# Shaping a Helical Minibinder Against a Bacterial DUF4242 Protein

A phenylalanine, set in a loop between a glycine and a proline, marked the binding site on the target, a bacterial DUF4242 domain-containing protein. Beside it ran a helix bearing both nonpolar and polar side chains.

Target sequence: MPKYVIEREIPGAGKLSGEQLKAISQASCGVLSNMGPQIQWVHSYVTADKIYCVYIAPNEEMVREHAKQGGFPANTISEVATIIDPTTAE

Starting binder sequence: DSEEEREMRRLARLAERLLRRRGREAVEAVRGRFEFLRSIIRKARRRGRGARREAREHLRNFRIILEILLQ

The 71-residue binder had three helices. In helix 2, E25, A29 and R33 met the target's K68–A74 segment, including F72, while F36 reached target V31. Helix 3 lay along the target's L16–Q26 stretch and also touched F72 and P73.

All structures and outcomes described here came from computation, not measurement. Each variant was made from and compared with the current lead, initially the starting binder, and every substitution refers to the binder.

## Variant 1: F36A and I68V

Two side chains were shortened together. F36 in helix 2 had rested against target V31, N34 and Q69, and I68 in helix 3 against target L16, Q20 and I24. The predicted effect was strongly negative, and the binder could no longer be placed reliably. Losing nonpolar surface from separate patches was the likely cause, although neither substitution could be singled out.

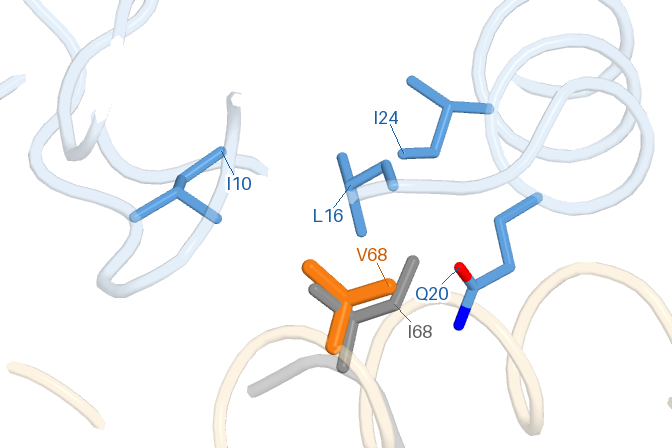
I68V is shown with the old side chain in gray, the new one in orange, and target I10, L16, Q20 and I24 in blue. Here and below, any dashes link polar atoms that lie close in one sampled model; some don't hold up in repeat predictions, and the text doesn't count them.

## Variant 2: G32Q

Glutamine replaced G32 in helix 2, which had grazed target K68 and Q69. This had a large negative predicted effect, leaving no dependable model of the complex. Glycine lets neighboring structure approach closely, so there may have been no room for glutamine.

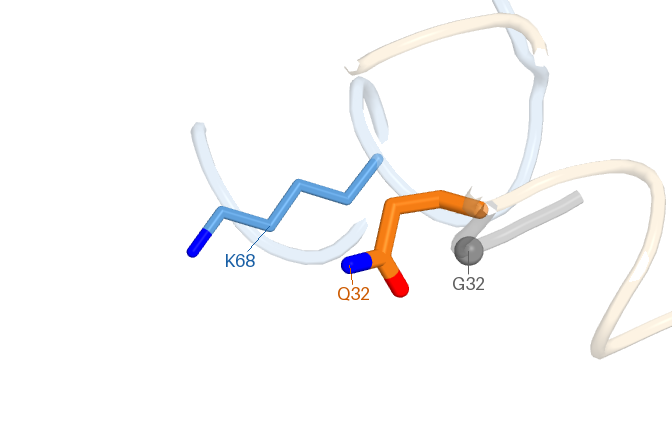
G32Q is shown beside target K68.

## Variant 3: R60Q

R60 in helix 3, lightly touching target E19 and Q26, became glutamine. The predicted effect was negative. Q60 made no consistent target contact, and binder I65 lost its packing against target I24, although binder E25 gained contact with target N75. Arginine's positive charge probably helped near the acidic E19, even without close packing.

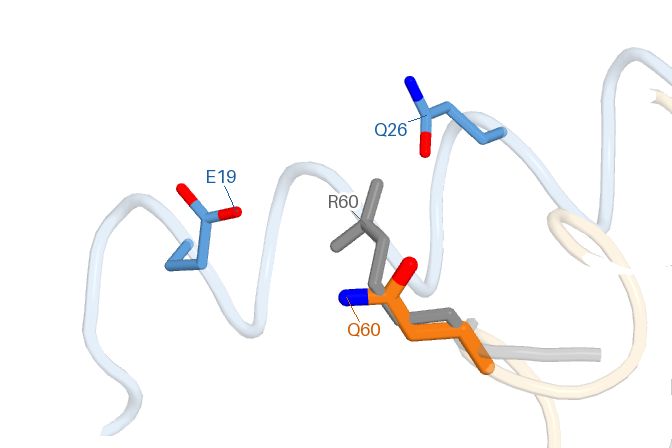
R60Q appears with target E19 and Q26.

## Variant 4: K43S and Q71I

This variant changed K43 in helix 2, which had brushed target N34, and the terminal Q71, which had brushed target P11 and L16. Together the substitutions had a strongly negative predicted effect. No reliable binding arrangement emerged, and such faint original contacts did not explain so large a loss.

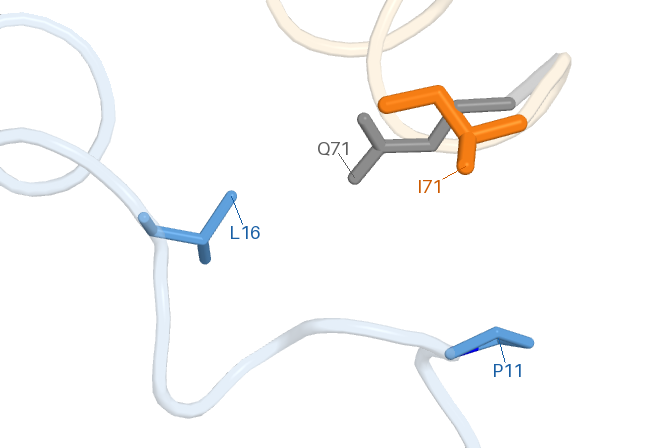
Q71I is shown near target P11 and L16.

## Variant 5: R60Q and I64M

R60Q, near target E19 and Q26, was paired with methionine at position 64, where isoleucine had fitted against target Q20 and A23. The predicted effect was sharply negative, and the binder's placement became uncertain. Because R60Q alone had cost less, I64M appeared to add harm in this background. Long, flexible methionine may have matched the surface less well than branched isoleucine.

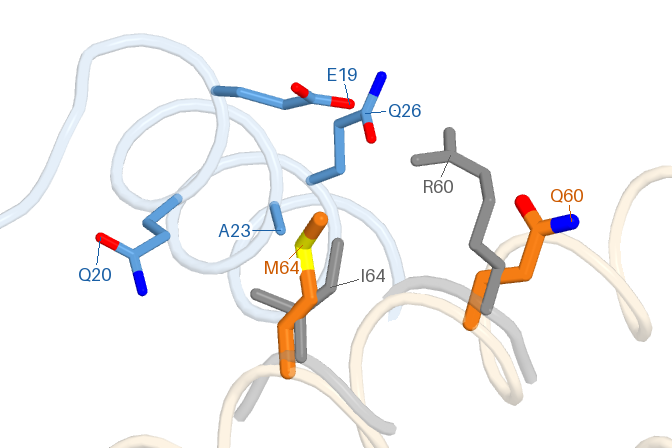
I64M and R60Q are shown with target E19, Q20, A23 and Q26.

## Variant 6: I64T

Threonine took the place of I64, the helix 3 residue lying against target Q20 and A23. The substitution was negative in its predicted effect. T64 retained those contacts, but neighboring I65 lost target I24. Threonine keeps isoleucine's branching while being smaller and more polar, which suggested that branching alone was insufficient.

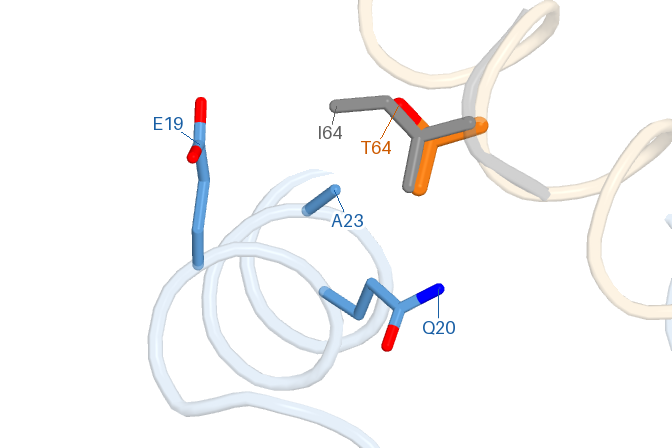
I64T appears alongside target E19, Q20 and A23.

## Variant 7: H58L and N61K

Both substitutions fell in helix 3. H58 had made glancing contact with target Q26 and G30, while N61 had touched target A23 and hydrogen-bonded to Q26. A strongly negative predicted effect followed, with no trustworthy bound structure. Lysine could not reproduce asparagine's short amide, and leucine lacked histidine's polar ring, so either change might have been responsible.

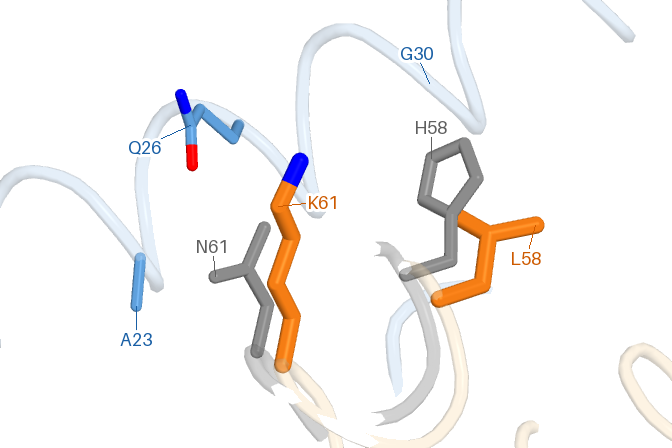
N61K and H58L are shown with target A23, Q26 and G30.

## Variant 8: R33Y

Tyrosine replaced R33 in helix 2. The arginine had lain along target Q69, G70 and G71, hydrogen-bonding to the Q69 backbone, while its own backbone bonded to that of target K68. The predicted effect was strongly negative, and the complex could not be modelled with confidence. A rigid ring probably could not follow this turn or satisfy its exposed carbonyls as arginine could.

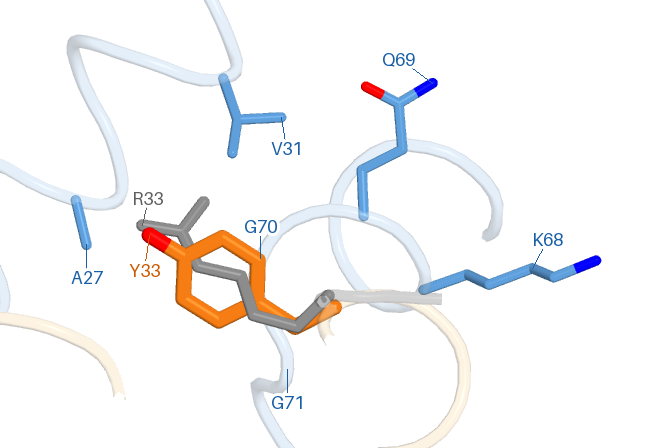
R33Y is shown among target A27, V31, K68, Q69, G70 and G71.

## Variant 9: I64A

I64, which had covered target Q20 and A23, was cut back to alanine. Here the predicted effect was negative. A64 only grazed A23, binder N61 lost its hydrogen bond to target Q26, and binder I65 parted from target I24. Isoleucine's bulk seemed to help seat the surrounding part of helix 3.

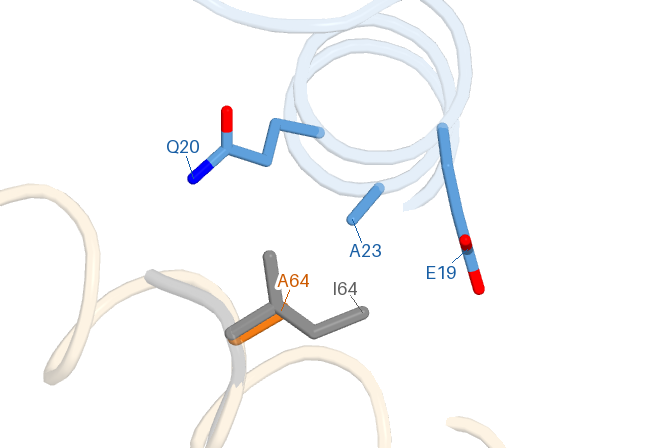
I64A is drawn with target E19, Q20 and A23.

## Variant 10: H58L

Leucine was introduced alone at H58, on the fringe of target Q26 and G30. Its predicted effect was strongly negative, with no reliable placement of the binder. H58L was therefore sufficient to produce a loss like that of variant 7. The slight contacts did not explain why, though histidine may have supported the binder's local structure.

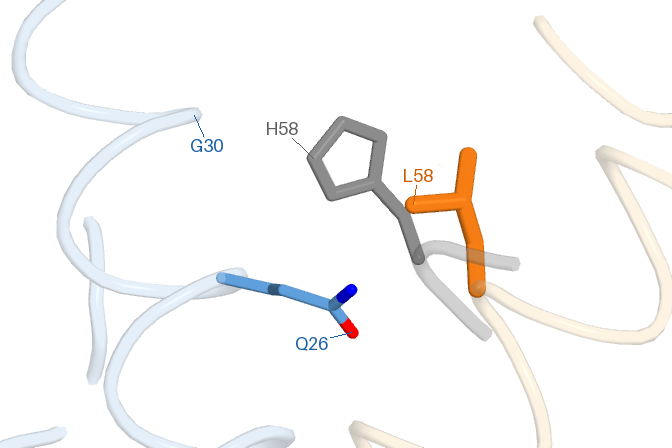
H58L is shown near target Q26 and G30.

## Variant 11: E25H and I64S

Histidine replaced E25 in helix 2, which had touched target A74 and hydrogen-bonded to its backbone, and serine replaced I64 opposite target Q20 and A23. The pair had a negative predicted effect.

H25 rested on target N75, S64 scarcely reached A23, and binder I65 lost target I24. A new salt bridge between binder E35 and target K68 did not compensate. The result resembled those for other small residues at position 64, but the contribution of E25H remained unresolved.

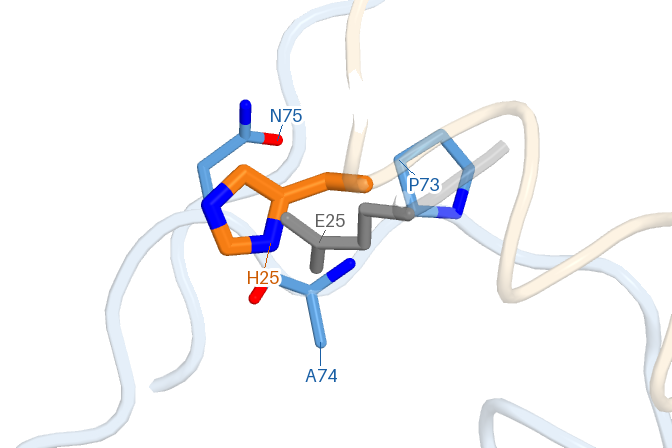
E25H appears with target P73, A74 and N75.

## Variant 12: F36T

F36, whose ring had met target V31, N34 and Q69, became threonine. The predicted effect proved negative. T36 kept only a faint contact with Q69. A short, polar side chain apparently could not span the two target helices as phenylalanine had.

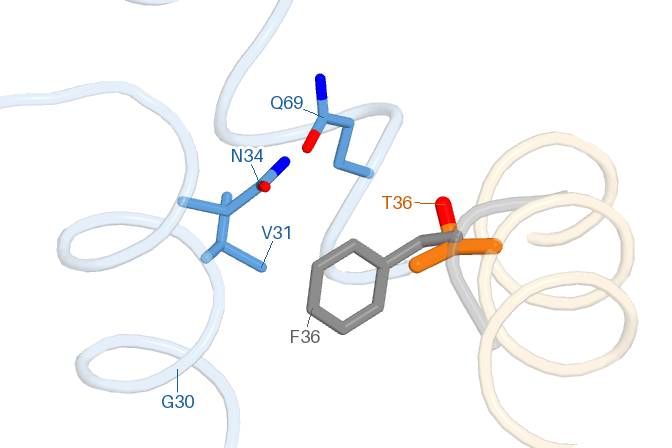
F36T is shown with target G30, V31, N34 and Q69.

## Variant 13: K43L

Leucine replaced K43, which had just reached target N34 from helix 2. This gave a negative predicted effect. L43 had no lasting target contact, and binder F36 lost its packing on target V31. A long, charged side chain may have suited this polar edge better than a hydrophobic one.

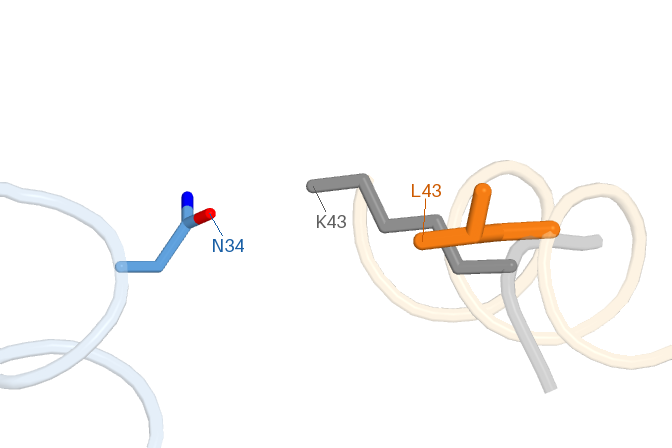
K43L is drawn with target N34.

## Variant 14: N61R

N61 had packed against target A23 and hydrogen-bonded to target Q26. When it became arginine, the predicted effect was negative. R61 touched both residues but lacked the hydrogen bond, and binder I65 lost target I24. The position seemed to favor a compact amide over a long, basic side chain, consistent also with variant 7.

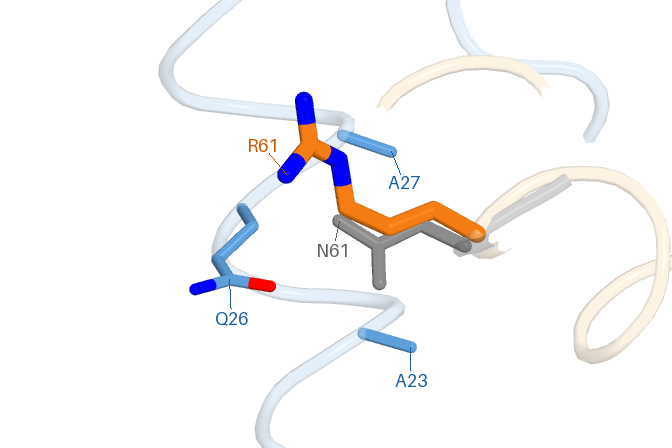
N61R appears beside target A23, Q26 and A27.

## Variant 15: R24E

This substitution reversed the charge of R24, a helix 2 residue with no consistent target contact. The predicted effect was positive, and the variant became the current lead. E24 also stayed clear of the target, but adjacent E25 gained a salt bridge to target R64. Reducing the positive charge of this arginine-rich binder segment may have eased its approach to R64. Glutamate also tends to stabilize the beginning of a helix.

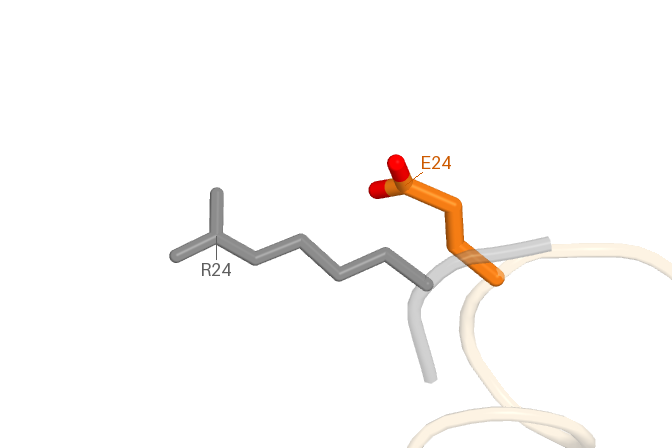
R24E is shown with no target residue close enough to be drawn.

## Variant 16: R22L and A26I

In the lead carrying R24E, leucine replaced R22 and isoleucine replaced A26. R22 in helix 1 had hydrogen-bonded to the backbone of target E9, and A26 in helix 2 had grazed target P73. The combined predicted effect was strongly negative. I26 packed against P73, while L22 had no stable target contact. The lost hydrogen bond may have outweighed the added packing, but neither substitution was tested alone.

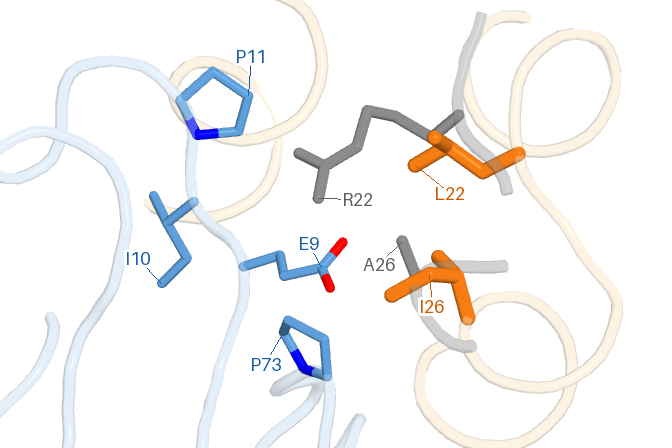
R22L and A26I are shown with target E9, I10, P11 and P73.

## Variant 17: L18E

L18 in helix 1, which had no regular contact with the target, became glutamate. The predicted effect was large and negative.

E18 remained off the interface, yet binder R22 lost its bond to target E9, and binder E25 lost its salt bridge to target R64 and its packing on A74. Binder R33, F36 and N61 gained packing on target A27, G30 and Q26, respectively. These scattered changes suggested that the new charge had disturbed how the binder's helices fitted together.

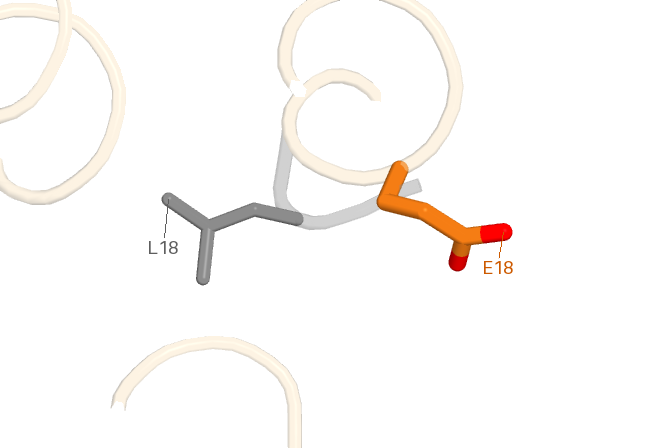
L18E is shown without target residues, none being near enough to draw.

## Variant 18: A29I and L37M

Two helix 2 residues changed: A29, which had sat against target G71 and F72, and L37, which had no persistent target contact. Their joint predicted effect was positive, so both substitutions joined R24E in the current lead.

I29 kept G71 and F72 and extended to target P73, while M37 stayed off the interface. Binder E25 gave up its contacts with target R64, P73 and the A74 backbone. Fuller nonpolar coverage of the loop was a plausible source of the gain, although an internal contribution from M37 could not be excluded.

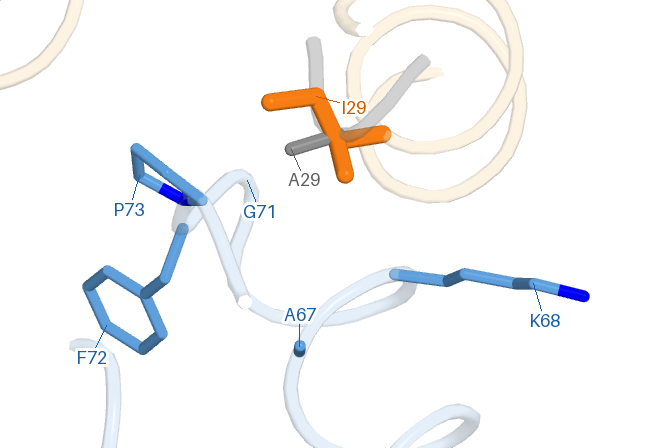
A29I is shown among target A67, K68, G71, F72 and P73.

## Variant 19: I40K

Lysine replaced I40, a helix 2 residue that had not steadily engaged the target. The predicted effect was positive, and I40K was added to the current lead. K40 only brushed target N34, but binder E25 gained a hydrogen bond to target N75, and binder L69 gained packing on target I10. Lysine may have suited the polar rim better, though its light contact did not explain these distant adjustments.

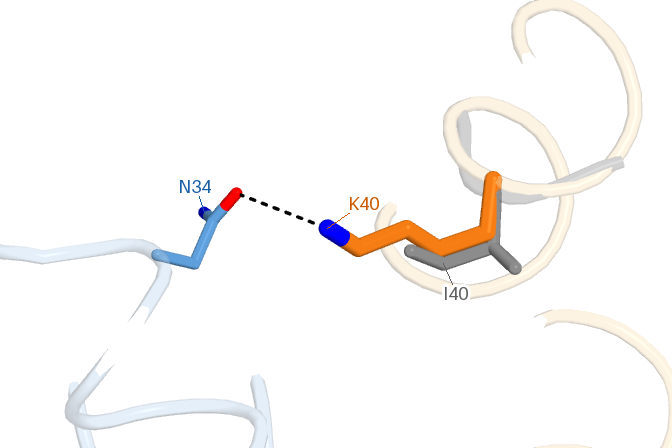
I40K is drawn with target N34.

## The resulting design

Variant 19, carrying R24E, A29I, L37M and I40K, was the best design overall. Relative to the start, the predicted effect was strongly positive, and the interface was modelled with confidence.

Final binder sequence: DSEEEREMRRLARLAERLLRRRGEEAVEIVRGRFEFMRSKIRKARRRGRGARREAREHLRNFRIILEILLQ

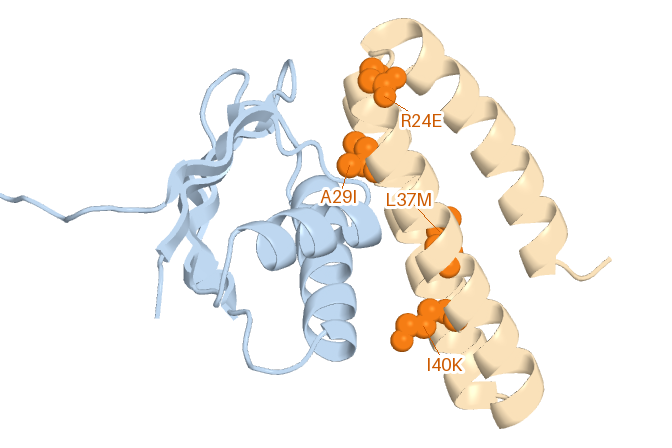
The whole final complex is shown with the target in pale blue, the binder in pale orange, and side chains that differ from the start as orange spheres.

## What this target wanted from a binder

The predictions favored nonpolar coverage of both the target's F72 loop and its neighboring helix. Binder I29, I65 and L69 covered the loop, I64, I65 and I68 lay along the target's L16–I24 stretch, and the aromatic F36 spanned target V31, N34 and Q69. At binder position 64, every variant lacking isoleucine fared worse.

Around this packing, the models favored polar groups of suitable reach: binder R22 and R33 against target backbone, N61 and E57 at target Q26, and the basic R60 opposite target E19. They also preferred glutamate at binder position 24 and lysines at 40 and 43, near target N34.

The predictions argued against shrinking the hydrophobic contacts, replacing binder R33 with tyrosine, or lengthening N61 into a basic residue. They also favored keeping binder L18, G32 and H58, where single substitutions carried large predicted costs even though the original residues had little or no contact with the target.